Biochemist: A phenylalanine stands out on the target's surface, where two tyrosines and a glutamate from the binder meet it. The target is a VapC toxin family PIN domain ribonuclease from Cytophagales.

Target sequence: MLVDTNVIIYVLNGNRELASLIHSKYAYLSVISELELLSFPKIDKKEEFVIHSFIRDMNLIELNDIIKRETIRLRRAYSLKLPDSIVAATALYLNCPLVTADSGFSRVTELDLRLVNPV

Starting 94-residue minibinder: QILEIFREALESFDEEAEEIAESESEDSVDQFRFLMMLFTTLGVRIVREIDENDDEGDEEYSEELNELFAIYERKYDRLEKLFEKLKRKERAAQ

Structural biologist: That is target F49, on a mostly helical site that the binder covers with its second and third helices. All the structures and outcomes here are model predictions, so experiments might show different effects on binding.

Biochemist: With the starting design as the template, what does F34L/F69K do?

Structural biologist: Binder F34 rests on target A19, S20 and H23, and binder F69 on target K46 and V50. The pair is expected to hurt badly. No reliable pose emerges. A lysine facing K46 could be repelled, but the two substitutions can't be separated here.

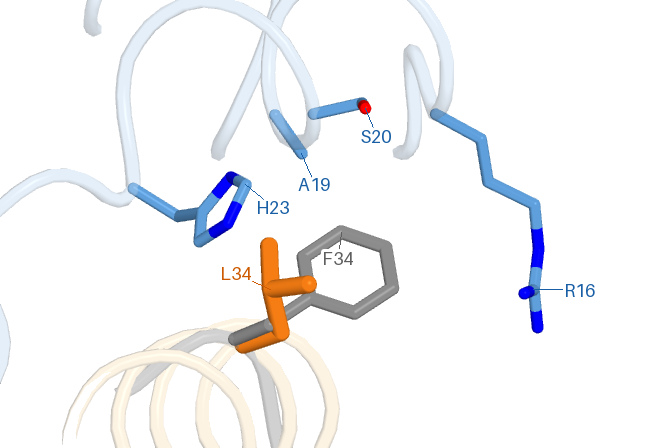
F34L laid onto the template's pose, with the old side chain gray, the new one orange, and target R16, A19, S20 and H23 blue. Here and below, any dashes link polar atoms that lie close in one sampled model; the text follows the consensus of the predictions, so the two can differ.

Biochemist: And Y72E/E73D?

Structural biologist: Both original residues lie against target F49. Predicted affinity is far lower, and the binder's placement becomes uncertain. Removing a ring and shortening its neighbor may leave F49 poorly covered.

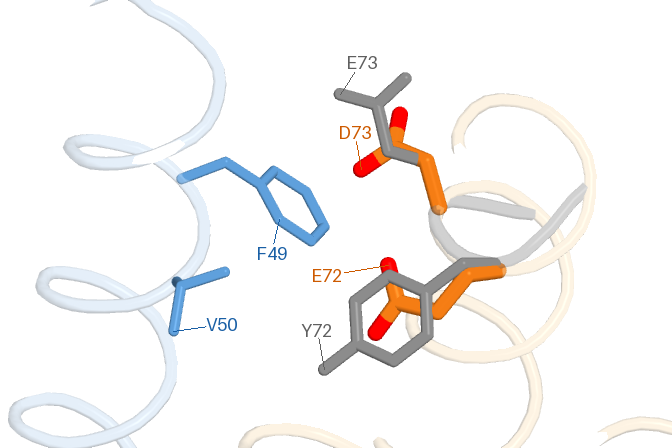
Y72E/E73D laid onto the template's pose beside target F49 and V50.

Biochemist: What about F69E/D77K?

Structural biologist: F69 covers target K46 and V50, while binder D77 only grazes F49. The modelled interface deteriorates sharply, with no dependable pose. Glutamate might pair with K46, but it is presumably a poor cover for valine. The share due to D77K is unknown.

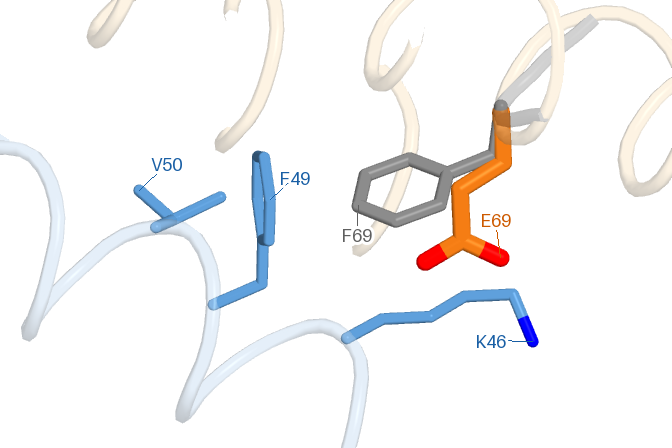
F69E laid onto the template's pose near target K46, F49 and V50.

Biochemist: How does D30G/F83I fare?

Structural biologist: Binder D30 brushes target H23, S24 and K25, and binder F83 brushes D57. The candidate is predicted to be harmful, and its pose is uncertain. Such light contacts explain little, though glycine and beta-branched isoleucine could each make a helix less stable.

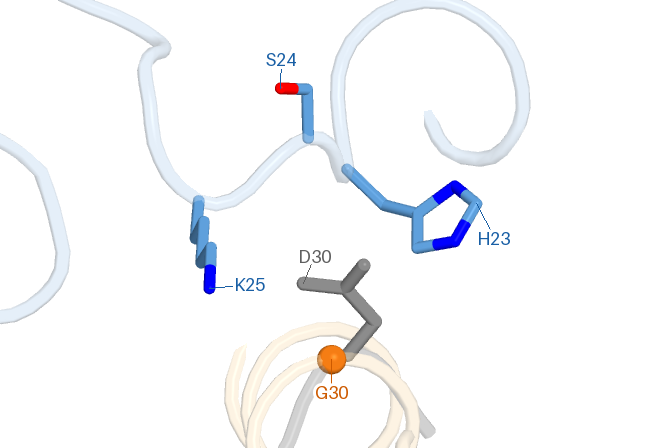
D30G beside target H23, S24 and K25.

Biochemist: Take V47L/E73Y.

Structural biologist: Binder V47 sits against target K46 and E47, and E73 against F49. Predicted affinity is lower. Either larger side chain might crowd the interface, but without a trustworthy pose I can't say which.

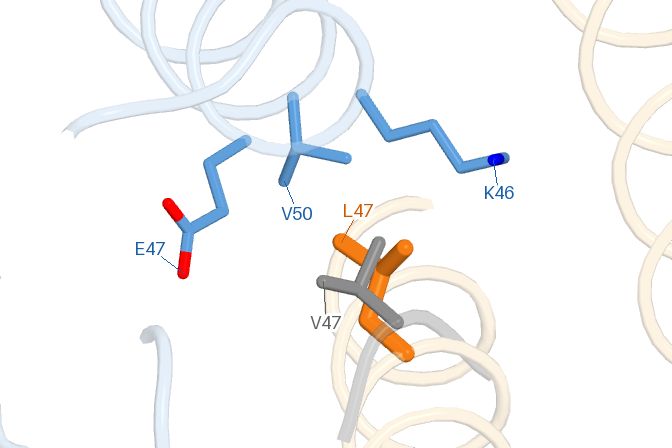
V47L near target K46, E47 and V50.

Biochemist: What happens with F34M/F69A?

Structural biologist: These replace the rings over target A19, S20 and H23 and over K46 and V50. The combination is predicted to be very harmful, and the binder finds no clear placement. Alanine probably leaves a gap at 69, although methionine may contribute too.

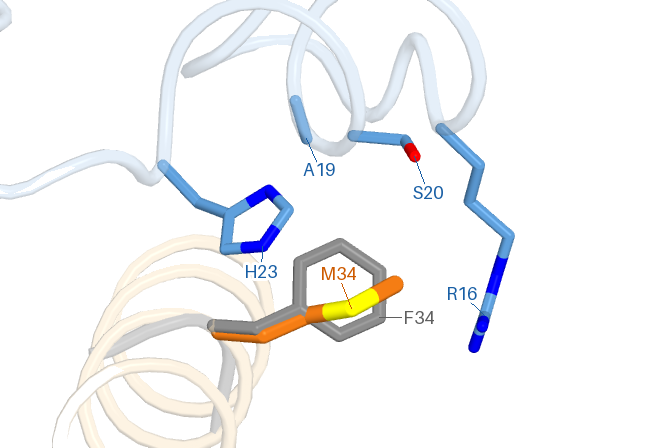
F34M laid onto the template's pose near target R16, A19, S20 and H23.

Biochemist: And F83A alone?

Structural biologist: F83 has only that glancing contact with target D57. The substitution is expected to hurt, and it leaves the pose in doubt. The contact hardly accounts for this; perhaps a bulky side chain here supports the binder's own packing.

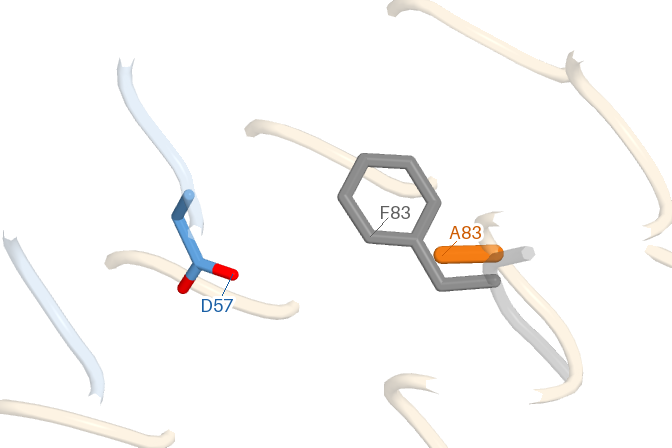
F83A beside target D57.

Biochemist: What does Y76W do?

Structural biologist: Binder Y76 leans on target F49 and S53, and hydrogen-bonds to the S53 backbone and to D57. The modelled interface deteriorates, with no convincing pose. Tryptophan is wider and lacks the hydroxyl, so it probably can't reproduce those bonds.

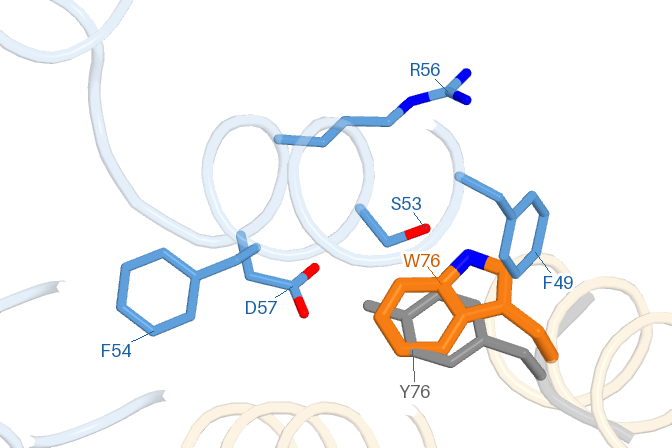
Y76W among target F49, S53, F54, R56 and D57.

Biochemist: How about I50M?

Structural biologist: Binder I50 lies along target K46. Predicted affinity drops, and the placement is unreliable. Flexible methionine may support the lysine's hydrocarbon stem less well than compact isoleucine does.

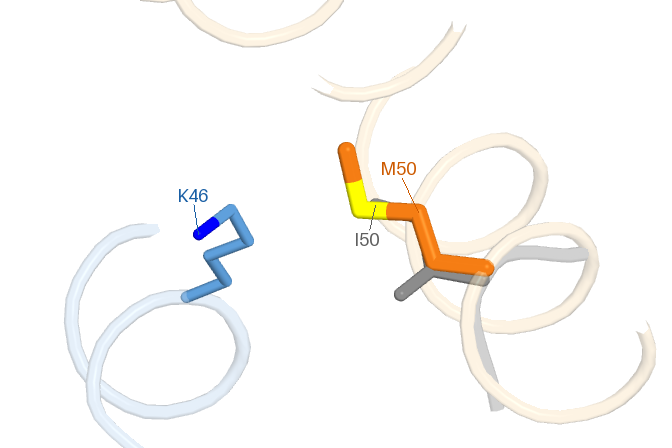
I50M beside target K46.

Biochemist: And E73L by itself?

Structural biologist: E73 touches target F49. This substitution is expected to hurt a great deal, and no firm pose results. Leucine would seem a natural partner for a ring, so the contact doesn't explain it. The position may need a long side chain with a polar tip.

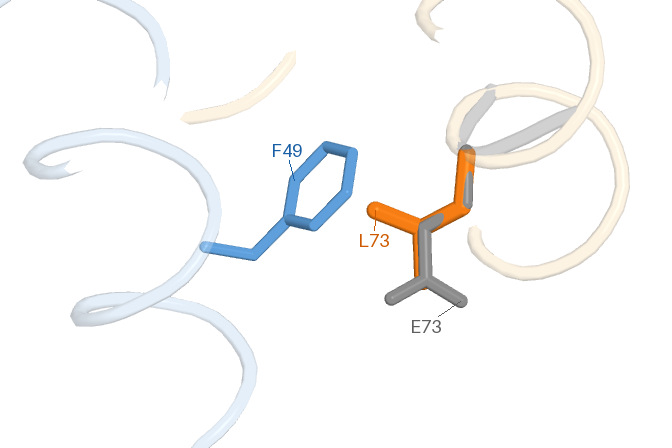
E73L laid onto the template's pose beside target F49.

Biochemist: What about F69L?

Structural biologist: F69 spans target K46 and V50. Predicted affinity is much lower, again without a dependable pose. This isolates the position, and staying hydrophobic is not enough. Since every candidate with lysine, glutamate or alanine here also fares badly, I infer that the broad ring matters.

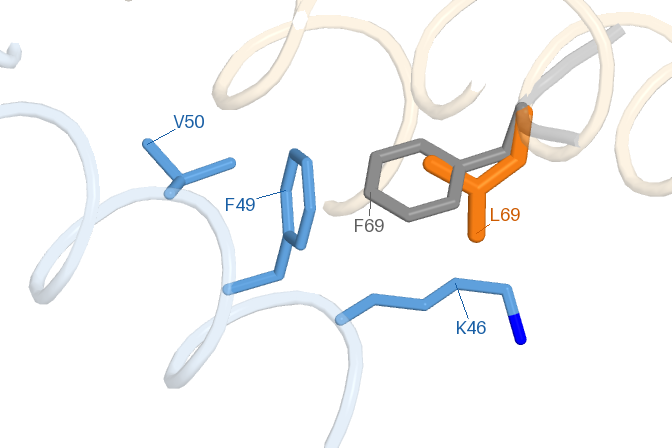
F69L laid onto the template's pose near target K46, F49 and V50.

Biochemist: How does R33H/Y76W compare?

Structural biologist: Binder R33 reaches across target H23, S24 and K25, while Y76 contacts F49, S53 and D57. The pair is predicted to be harmful, and the pose is unsettled. Y76W alone gives a similar result, so this says little about R33H.

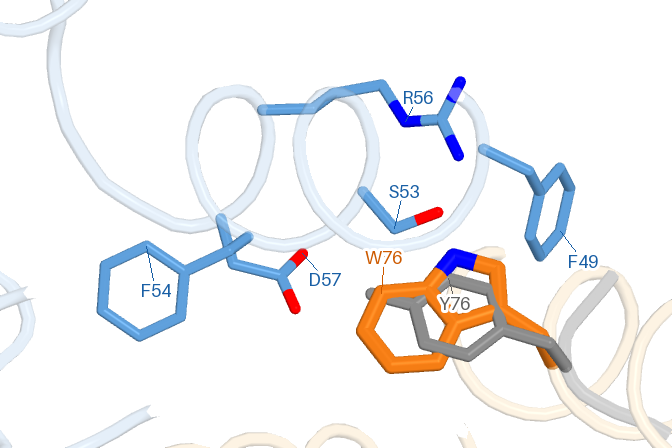
Y76W with target F49, S53, F54, R56 and D57.

Biochemist: And E80H?

Structural biologist: Binder E80 rests against target R56, with its negative charge close to D57. The modelled interface improves greatly, and this candidate becomes the template. H80 still lies against R56 and hydrogen-bonds to both R56 and D57. Histidine can donate and accept hydrogen bonds, so it likely suits these oppositely charged neighbors while removing the repulsion. Elsewhere, binder D30 settles onto target S24, T40 onto V50, and Y76 onto D57.

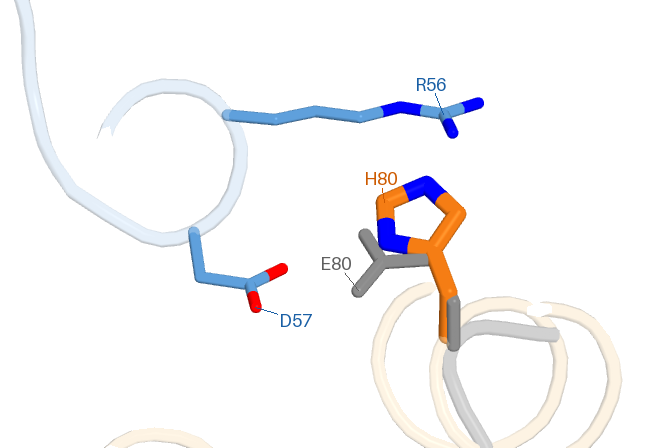
E80H beside target R56 and D57.

Biochemist: On that template, what does T40H/V47I do?

Structural biologist: Binder T40 touches target L12, V50 and F54, and V47 touches K46 and E47. The pair is expected to help, and both substitutions join E80H in the template. H40 lies against S53 and F54 and hydrogen-bonds to D57, while I47 keeps valine's partners. Binder M37 also gains target V11 and F54, and Y72 gains V50. The added bond to D57 is a plausible cause, but neither substitution appears alone, so the credit stays shared.

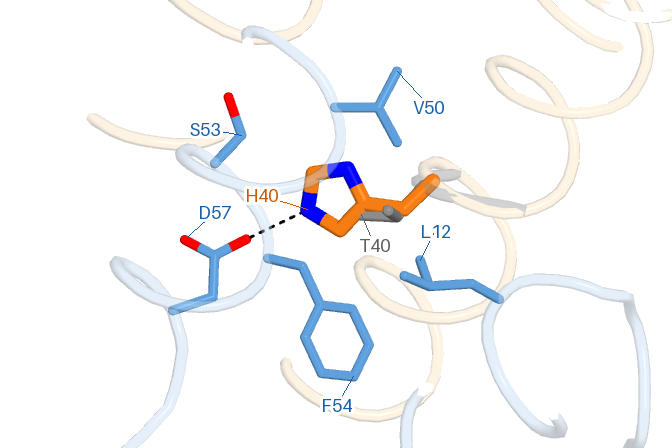
T40H among target L12, V50, S53, F54 and D57.

Biochemist: What about F34L on its own?

Structural biologist: F34 still covers target A19, S20 and H23. The substitution is predicted to be harmless but brings no gain, so the template keeps phenylalanine. Leucine retains A19 and H23 and lets go of S20, suggesting that a smaller hydrophobic group suffices. That points toward F69K as the trouble in F34L/F69K, although the template has changed since.

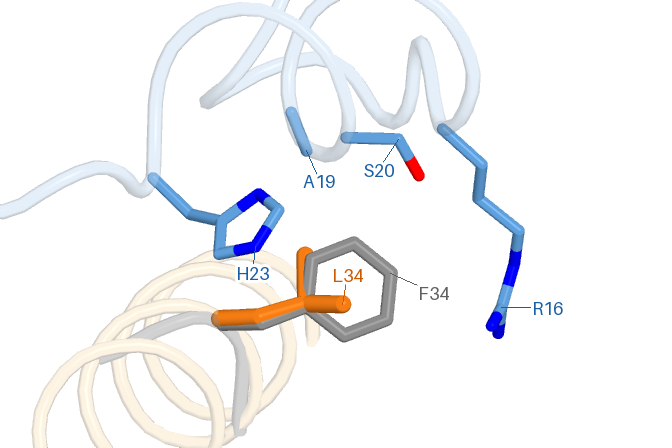
F34L near target R16, A19, S20 and H23.

Biochemist: And V44I/E90R?

Structural biologist: Binder V44 contacts target L12, and binder E90 forms a salt bridge with K25. Predicted affinity is lower. I44 touches V50 instead of L12, and R90 has no lasting contact with the target. Either the lost charge pair or the shifted packing could be responsible.

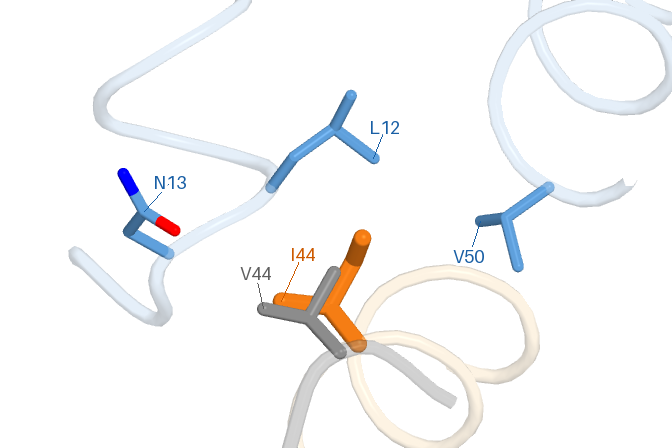
V44I near target L12, N13 and V50.

Biochemist: How does F83L fare?

Structural biologist: In this template F83 sits against target D57. Predicted affinity is about the same, and the template stands. Leucine only skims D57, and binder M36 loses its contact with that residue. Given the earlier result with alanine, some hydrophobic bulk may matter more here than the ring itself.

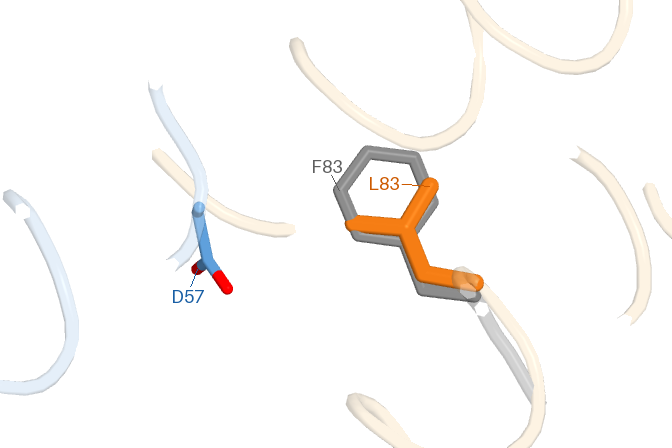
F83L beside target D57.

Biochemist: What happens with M37I/F83R?

Structural biologist: Binder M37 reaches target V11, A19, I22, H23, F54 and M58, while F83 rests on D57. The modelled interface deteriorates. I37 keeps only A19, I22 and H23. R83 stays against D57, adding a salt bridge and a hydrogen bond to its backbone, while M36 loses contact with it. Those bonds may not repay the loss of methionine's reach into the hydrophobic patch, though arginine could have its own cost.

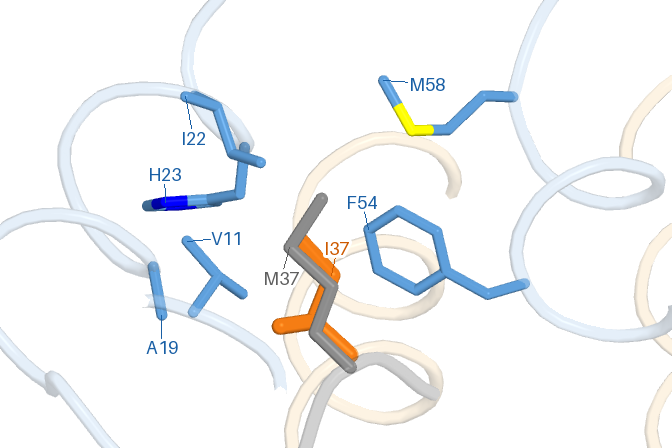
M37I among target V11, A19, I22, H23, F54 and M58.

Biochemist: And V44M/E73Q?

Structural biologist: V44 touches target L12, and E73 touches F49. The pair is predicted to be harmless, with no advantage, so it isn't kept. M44 holds L12 and adds V50, Q73 stays on F49, and Y76 loses its packing against D57. Glutamine preserves glutamate's length and polarity, which suggests that the charge at 73 may be dispensable.

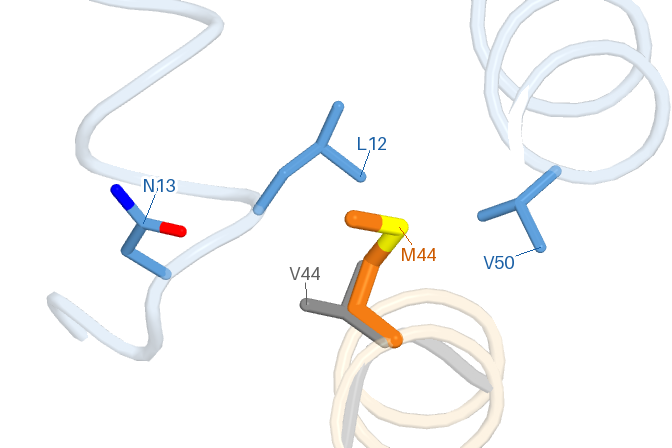
V44M near target L12, N13 and V50.

Biochemist: Which design comes out best overall?

Structural biologist: The one carrying T40H/V47I/E80H. Its predicted affinity is far higher than the starting design's, and its interface is modelled with confidence.

Final sequence: QILEIFREALESFDEEAEEIAESESEDSVDQFRFLMMLFHTLGVRIIREIDENDDEGDEEYSEELNELFAIYERKYDRLHKLFEKLKRKERAAQ

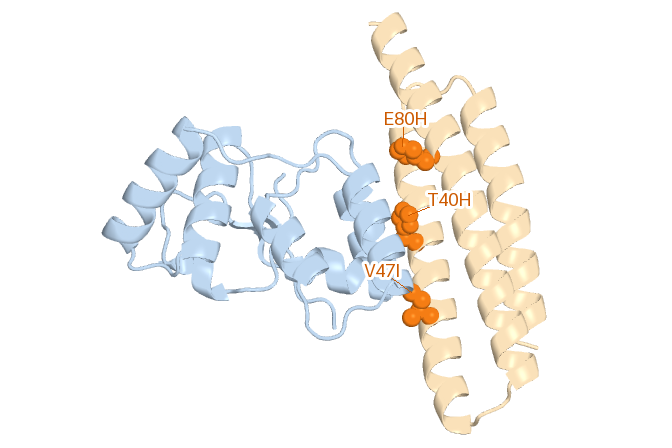
The whole final complex, with the target pale blue, the binder pale orange, and side chains that differ from the start as orange spheres.

Biochemist: So what does this target want from a binder?

Structural biologist: The predictions favor hydrogen-bonding partners around target D57: histidine at binder 80, which also engages R56, tyrosine at 76, and histidine at 40, whose support comes paired with isoleucine at 47. They also favor phenylalanine at 69 over target K46 and V50, with isoleucine at 50 alongside K46. Target F49 appears well served by binder Y72, Y76 and a long polar residue at 73.

On less direct evidence, they favor a long, flexible methionine at binder 37 for the hydrophobic patch around target V11, F54 and M58, and an acid at binder 90 opposite K25. Binder positions 34 and 83 accept phenylalanine or leucine in the later template, and 44 seems to tolerate methionine.

The models argue against an acid at 80 beside target D57, giving up the ring at 69, tryptophan at 76, leucine at 73, methionine at 50 and alanine at 83. Those warnings come from the starting design's background, and most lack a reliable pose, so the preferences are firmer than the explanations.